# Binding the strands of a DUF6916 family protein

A phenylalanine on one strand of the target, a DUF6916 family protein from an uncultured Litoreibacter species, offers a binder both an aromatic ring to rest against and a backbone to hydrogen-bond with. Our starting design, an 88-residue minibinder, lays its first helix across this residue. The complexes described here are models, and every binding outcome is a prediction drawn from them rather than a measurement.

Target sequence: MFDFEPDHFEQIIGQQVLVSDGQNQLTLIVEDVKIRDKGPATSSLGAPATPSGFRQSFSVGLRGPVDPILPDRVCQMELPRFGVHELFISPYSADDAGTYYEIVFA

Starting binder: MRAEEKLRRQVRRLAGILLNNRESFGGMSEREVEELLEELYEIVKRRMEEEGMSAEEAINLLIILFAERIGARIAVVVDGDYIYIVRQ

A model of the two together, with the target as the first chain:
Amino acid sequence: MFDFEPDHFEQIIGQQVLVSDGQNQLTLIVEDVKIRDKGPATSSLGAPATPSGFRQSFSVGLRGPVDPILPDRVCQMELPRFGVHELFISPYSADDAGTYYEIVFA
Amino acid sequence: MRAEEKLRRQVRRLAGILLNNRESFGGMSEREVEELLEELYEIVKRRMEEEGMSAEEAINLLIILFAERIGARIAVVVDGDYIYIVRQ
Repeated sequence: MFDFEPDHFEQIIGQQVLVSDGQNQLTLIVEDVKIRDKGPATSSLGAPATPSGFRQSFSVGLRGPVDPILPDRVCQMELPRFGVHELFISPYSADDAGTYYEIVFA
Repeated sequence: MRAEEKLRRQVRRLAGILLNNRESFGGMSEREVEELLEELYEIVKRRMEEEGMSAEEAINLLIILFAERIGARIAVVVDGDYIYIVRQ
């Protein structure tokens, strides 16, 4: 599997990704990349900040049409510059402008 | 968003972690991931309902159970609407 980093997706923000789940084929737009803040991250319920050596996790936000909605599953995704990959993608929100998806990397 | 919906979103995020990082997590199949996470979801949902847990408390329990099942060392980080697992 290609070892994705946040900057790979940052390079294609605003660009189209072709996504297929075997029955549907959609074009999604890459909207943002959210990177976990490495600073102290404490909450009333959380653990102390992670020691050095942990991988930086990130997520990629994408927008698609209102319909159809891709199911949360592994899909074939054709990424500009990076070719075709199988990635787990899931919808998490929707409005009258579209359906929003995320891909989570740890 | 309702607590159950927040919990289900975090289940999907854990699925993505396993399936997008298969080399790091023992190469589980999509079916194996679905079965594991549905089991954990049902355990946490039942306890959330029986004990009146907040969504945040339920999500923390989900992540602890997940880490135990996959044998990962884990730090839980809360960042707005996102909770990430950072493996060692």

That phenylalanine is target F88. Binder A15, L19 and N20 gather around it, and N20 hydrogen-bonds to the backbone of target F88 and V104. Earlier in the same helix, binder R9 and R13 form salt bridges with target E102. Each mutant is built on the best design so far and compared with it.

## Helix 3 and the binder's loops

The first mutant, N60E/R73N, ranks about level with the starting design. Binder position 60 lies in helix 3 and position 73 in a loop, and neither keeps in touch with the target before or after the swaps. The surface becomes more negative to little apparent effect, and the starting design stays.

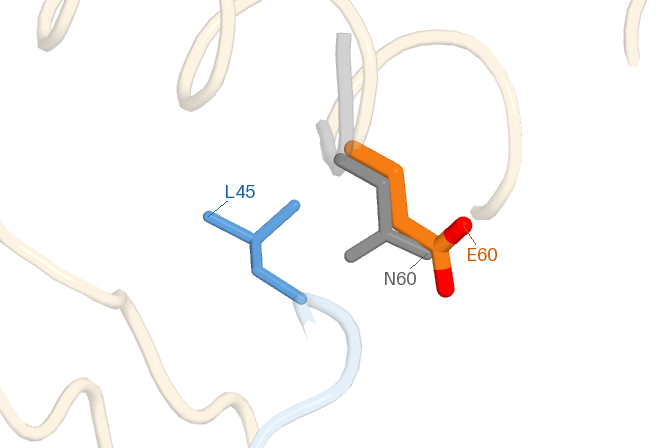
Binder swap N60E near target L45, with the old side chain in gray, the new one in orange and the target in blue. Only one of the repeated predictions is pictured each time, with dashes for its possible hydrogen bonds; the discussion ignores those that don't recur across predictions.

N21R/E34M is predicted to improve binding. In the loop after helix 1, binder N21 makes a hydrogen bond to target R55. The longer R21 hydrogen-bonds to the backbone of target F4, Q56 and A106 and lies against R55, F105 and A106. Arginine is well equipped to donate to backbone carbonyls, which may outweigh its closeness to the positive R55.

In helix 2, binder M34 only grazes target F88, where E34 has no lasting contact. The binder also resettles, gaining a hydrogen bond from its S24 to target R55 and shedding some strand 2 contacts. The contacts point toward R21, but this pair alone cannot assign the credit. Both swaps are carried forward.

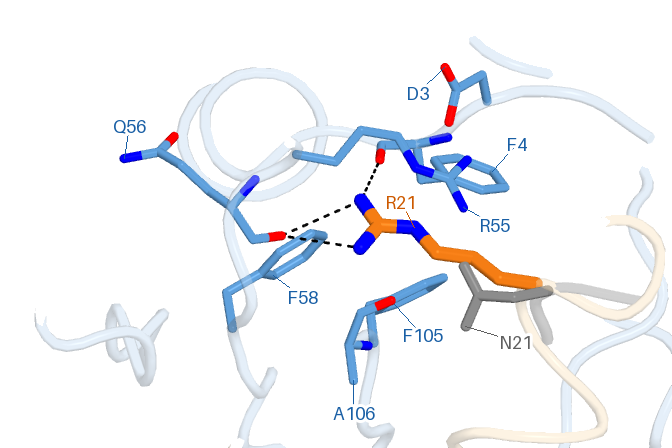
Binder swap N21R among target F4, R55, Q56, F105 and A106.

With R21D/E30P, computed binding goes down sharply. Binder D21 merely brushes target R55, and the arginine's backbone hydrogen bonds disappear. In helix 2, proline removes the hydrogen bond from binder E30 to the backbone of target V74 and may also distort the helix. The binder moves, and its S24 lets go of target R55. Either swap could be responsible, and neither is kept.

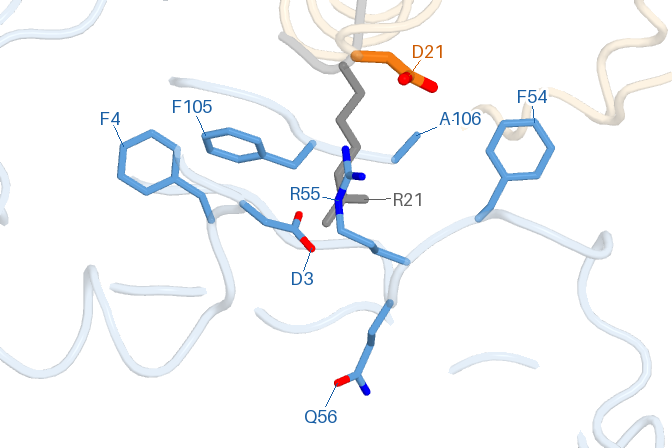
Binder swap R21D, shown with target F4, R55, Q56 and A106.

## Strand 2 and the helices

Y84H leaves computed binding essentially unchanged. On strand 2, binder Y84 leans on target K38, whereas the smaller histidine meets target F54. Elsewhere, binder R21 gains a salt bridge with target E5, and binder E30 touches target R73. The exchange seems an even one, and Y84 stays.

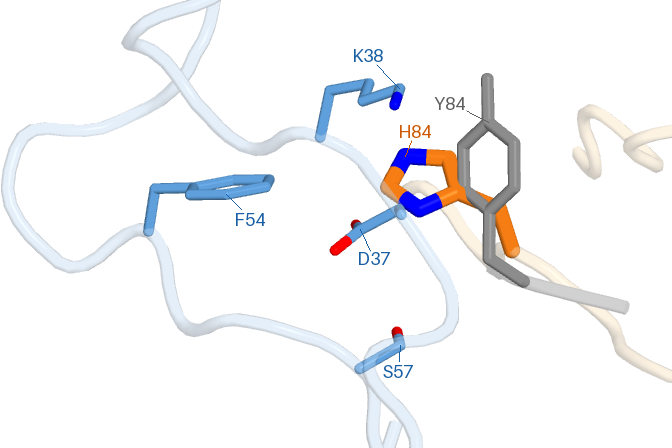
Binder swap Y84H beside target D37, K38, F54 and S57.

The mutant E30R/Y82W ranks lower than the best design so far. Binder R30 still touches target V74 and adds a salt bridge with target E86, but gives up the backbone hydrogen bond. On strand 2, binder Y82 rests on target R36, and the larger tryptophan extends that contact to S57, F58 and S59. The binder also repositions, breaking the bond between its S24 and target R55. The added contacts apparently fail to repay the lost hydrogen bonds, and the pair is dropped.

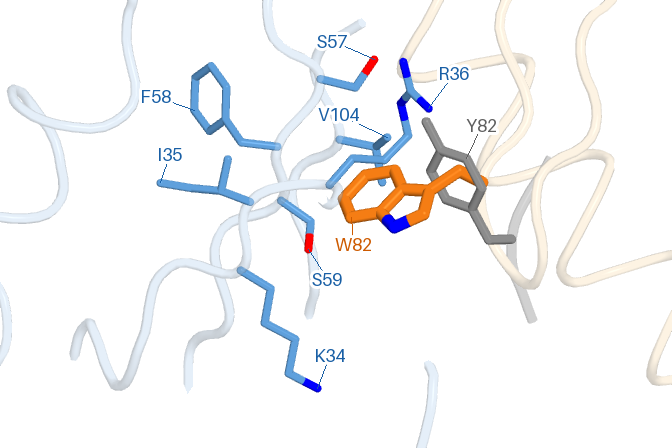
Binder swap Y82W with target R36, S57, F58 and S59.

R13F/S24L is predicted to weaken binding greatly. Binder R13 in helix 1 lies against target V104 and pairs with E102, despite the positive target R36 nearby. Phenylalanine keeps only the V104 contact. In the binder's loop, L24 cannot replace the serine's hydrogen bond to target R55, and R21 loses its bond to the backbone of target Q56. Both swaps remove polar interactions, so the cost may be shared, and both are discarded.

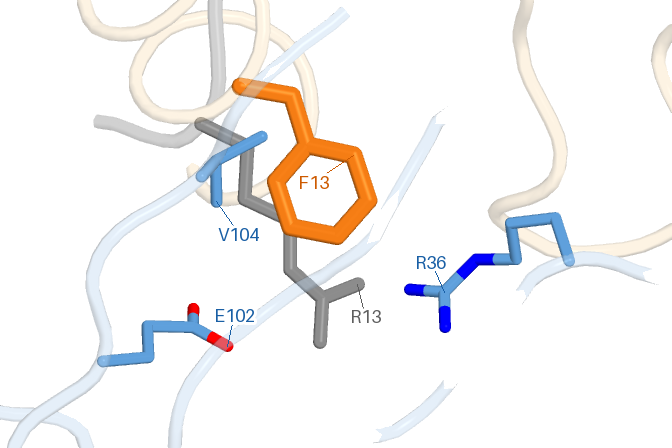
Binder swap R13F facing target R36, E102 and V104.

E30Y/Y82H ranks far lower and is also set aside. Binder Y30 lies against target R73 and V74 without the glutamate's backbone hydrogen bond, while binder H82 adds a hydrogen bond to target R36. As the complex rearranges, binder L19 leaves target V74 and binder S24 loses its bond to target R55. These losses plausibly outweigh the new bond, though each swap's share is unclear.

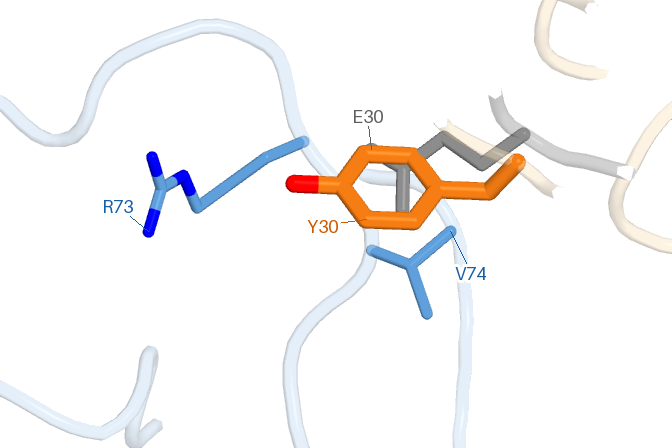
Binder swap E30Y next to target R73 and V74.

The helix 1 pair G16M/I17F is predicted to impair binding severely. Binder G16 sits just within reach of target F88 and V104, and I17 rests on target A106. The mutant cannot be placed reliably on the target, so its contacts are unknown. A reasonable inference is crowding: glycine lets a helix approach closely, and added bulk at either position could hold it away. G16 and I17 remain.

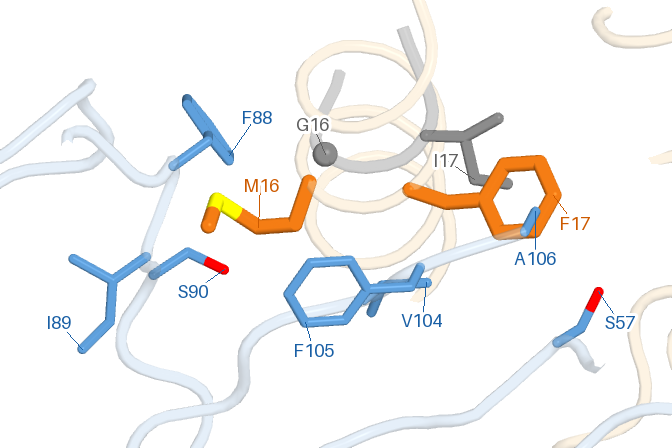
The G16M/I17F mutant laid onto the earlier design's pose, with target F88, S90, V104 and A106.

I64R makes no appreciable difference to the ranking. Neither side chain at this helix 3 position engages the target consistently. The binder settles differently, bringing its V77 against target A41 and its Y82 against target K34, but with no evident advantage, so the swap is not adopted.

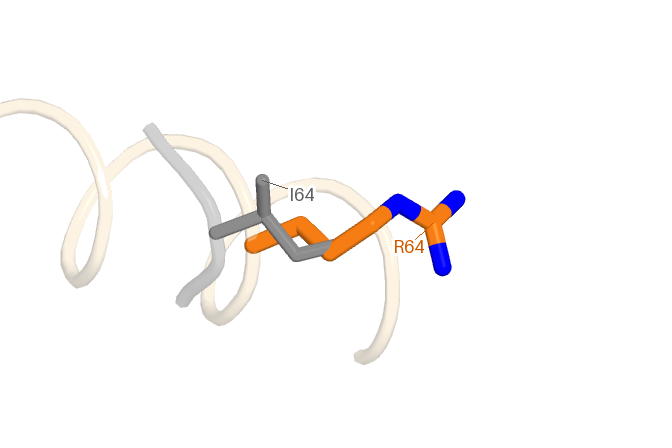
Binder swap I64R, with no target residue close enough to draw.

On its own, E30Y is predicted to weaken binding. The tyrosine touches target R73, V74 and F88, but the hydrogen bond to the V74 backbone is gone. Proline, arginine and tyrosine at binder position 30 all lose this bond, and this isolated swap suggests that it is worth more than broader contact. A carboxylate is a good acceptor for an exposed backbone NH, and E30 is retained.

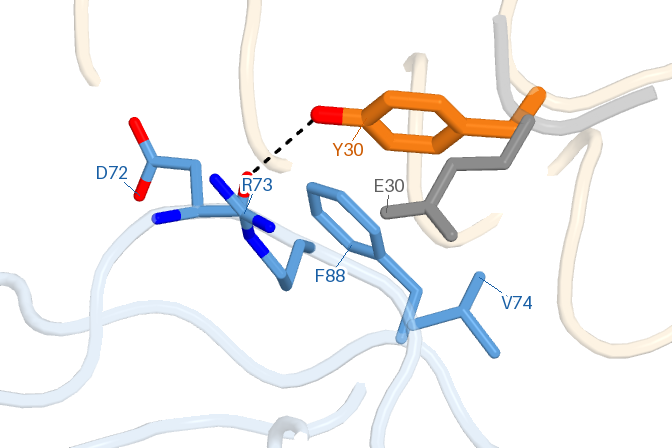
Binder swap E30Y with target D72, R73, V74 and F88.

For R13Y/Y82E, computed binding goes down steeply. Both new binder residues engage target R36, Y13 through a hydrogen bond and E82 through a salt bridge in place of the tyrosine's packing. Y13 still touches target V104, but the salt bridge to E102 is lost and the binder changes position. Both aromatic replacements of R13 sacrifice that bridge, making it a likely cause, although neither is tested alone. The pair is not kept.

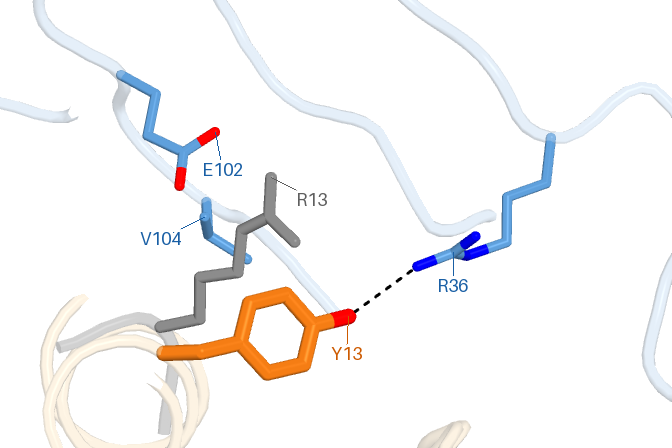
Binder swap R13Y alongside target R36, E102 and V104.

## The loop after helix 1 and the C-terminus

R22P is predicted to strengthen binding. Binder R22 only skims target M1, whereas proline settles against it, though binder L19 loses contact with target V74. Proline restricts the backbone, so it may also steady the loop that presents R21 and S24. This mutant becomes the best design so far.

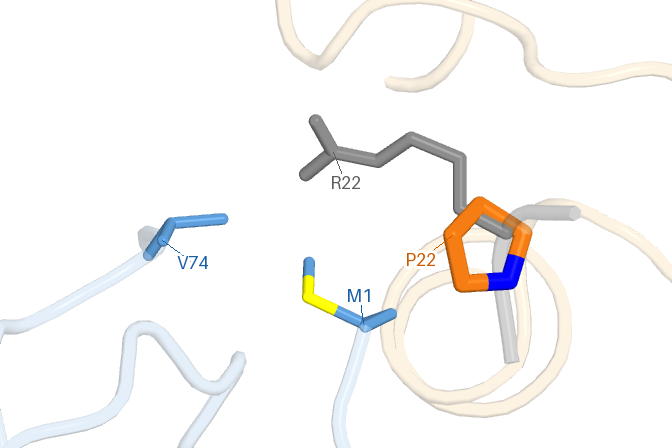
Binder swap R22P with target M1 and V74.

Q88E ranks about the same as that design. The binder's last residue has no persistent partner on the target as either an amide or an acid. The binder shifts and its I17 slips off target V104, seemingly at little cost. Q88 stays.

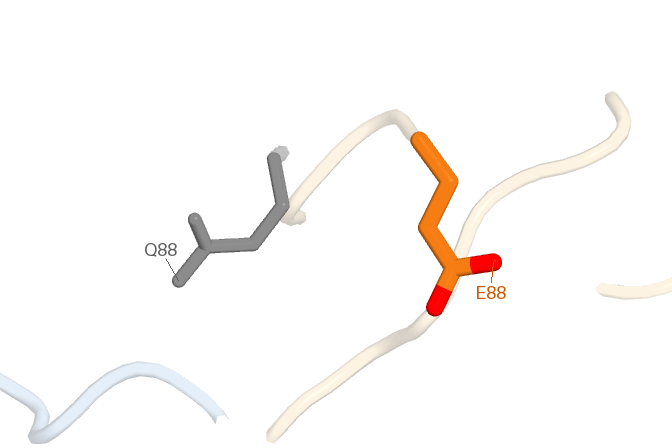
Binder swap Q88E, with the old binder laid onto the new pose and no target residue near enough to show.

The reversal R21N ranks lower. In the best design so far, binder R21 bonds to the backbone of target F4, Q56 and A106 and forms a salt bridge with E5. Asparagine offers just a hydrogen bond to target R55, and as the binder moves, its E23 and S24 lose their polar links to that residue. Because M34 is still present, this mutant isolates the value of R21, which probably comes from its reach and its hydrogen-bond donors. The arginine is kept.

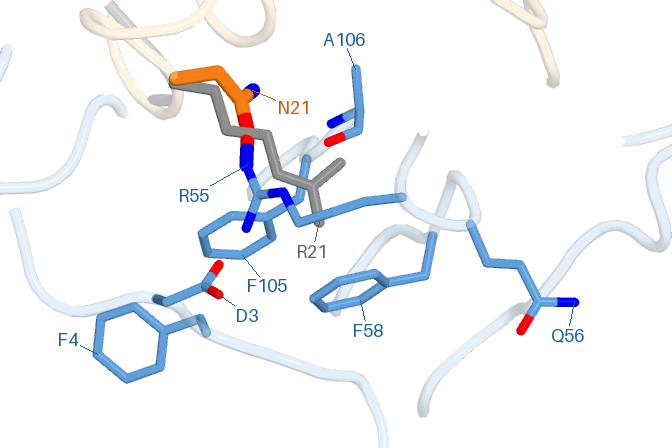
Binder swap R21N among target F4, R55, Q56, F105 and A106.

## The body behind the interface

With R73Q, computed binding holds steady. This binder loop position makes no regular contact with the target in either form. Together with the earlier mutant containing R73N, this suggests that its charge matters little, and R73 is left in place.

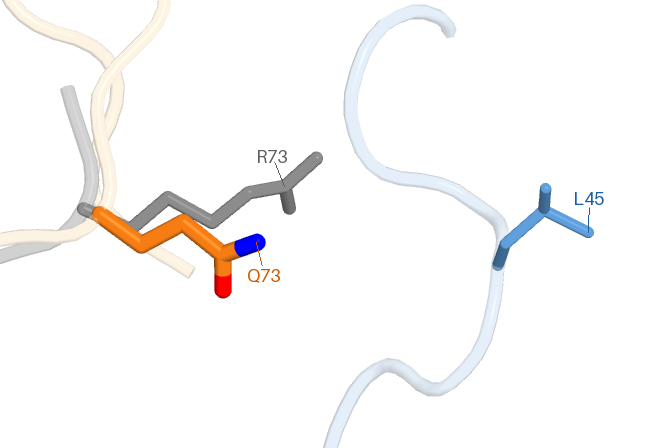
Binder swap R73Q near target L45.

A75P is predicted to impair binding. Neither residue at this strand 1 position holds a contact with the target, but proline lacks a backbone NH and often disturbs strands, so the effect may travel through the fold. The binder does reorient: despite new contacts elsewhere, including its R21 with target D3, its I17 leaves target V104 and its S24 loses the bond to target R55. A75 stays.

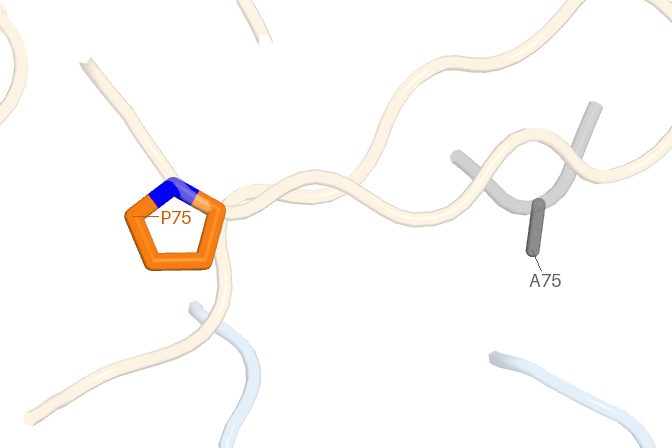
Binder swap A75P, with the old binder overlaid on the new pose and no target residue within drawing range.

I63A ranks far higher than the best design so far and is carried forward. Neither isoleucine nor alanine at this helix 3 position has a sustained contact with the target, so the contacts do not explain the gain. A smaller, helix-favoring side chain might ease the binder's internal packing, but that is conjecture.

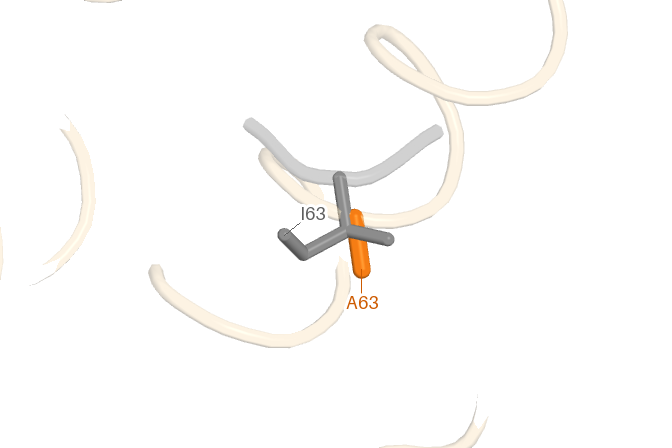
Binder swap I63A, with no target residue close enough to appear.

## The whole interface

The best design overall carries N21R/R22P/E34M/I63A. It ranks far higher than the starting design, and its interface is modeled with confidence.

Final binder: MRAEEKLRRQVRRLAGILLNRPESFGGMSEREVMELLEELYEIVKRRMEEEGMSAEEAINLLAILFAERIGARIAVVVDGDYIYIVRQ

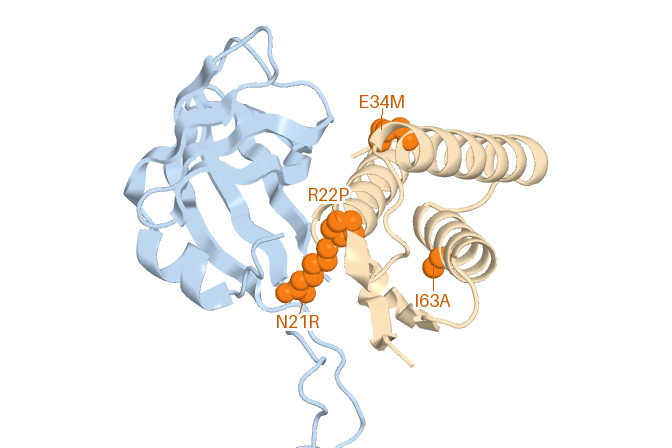
The whole final complex, with the target in pale blue, the binder in pale orange and the side chains that differ from the start as orange spheres.

The predictions favor a helix lying close against the target's strands. Binder A15 and L19 supply nonpolar surface for target F88, I17 does so for target V104 and A106, and the amide of N20 bonds to the target backbone. Arginines meet the nearby acids, binder R9 and R13 pairing with target E102 and binder R12 with target D72. Most of these roles are read from the modeled contacts, without isolated swaps to test them.

Beyond the helix, the favored side chains are a long hydrogen-bond donor, arginine, at binder position 21, a proline at 22 against target M1, and a glutamate at 30 to bond with the backbone of target V74. Binder E23 and S24 provide polar partners for target R55. On the binder's strands, D79 pairs with target K38 and the tyrosines at 82 and 84 cover target R36, with histidine tolerated at 84. Away from the interface, alanine is favored over isoleucine at 63.

The predictions argue against adding bulk at binder positions 16 and 17 together, putting proline at 75 and, more tentatively, replacing R13 with an aromatic residue. Above all, they favor preserving the hydrogen bonds that binder R21 and E30 make to the target's backbone, even when a replacement offers more surface contact or a seemingly better charge match.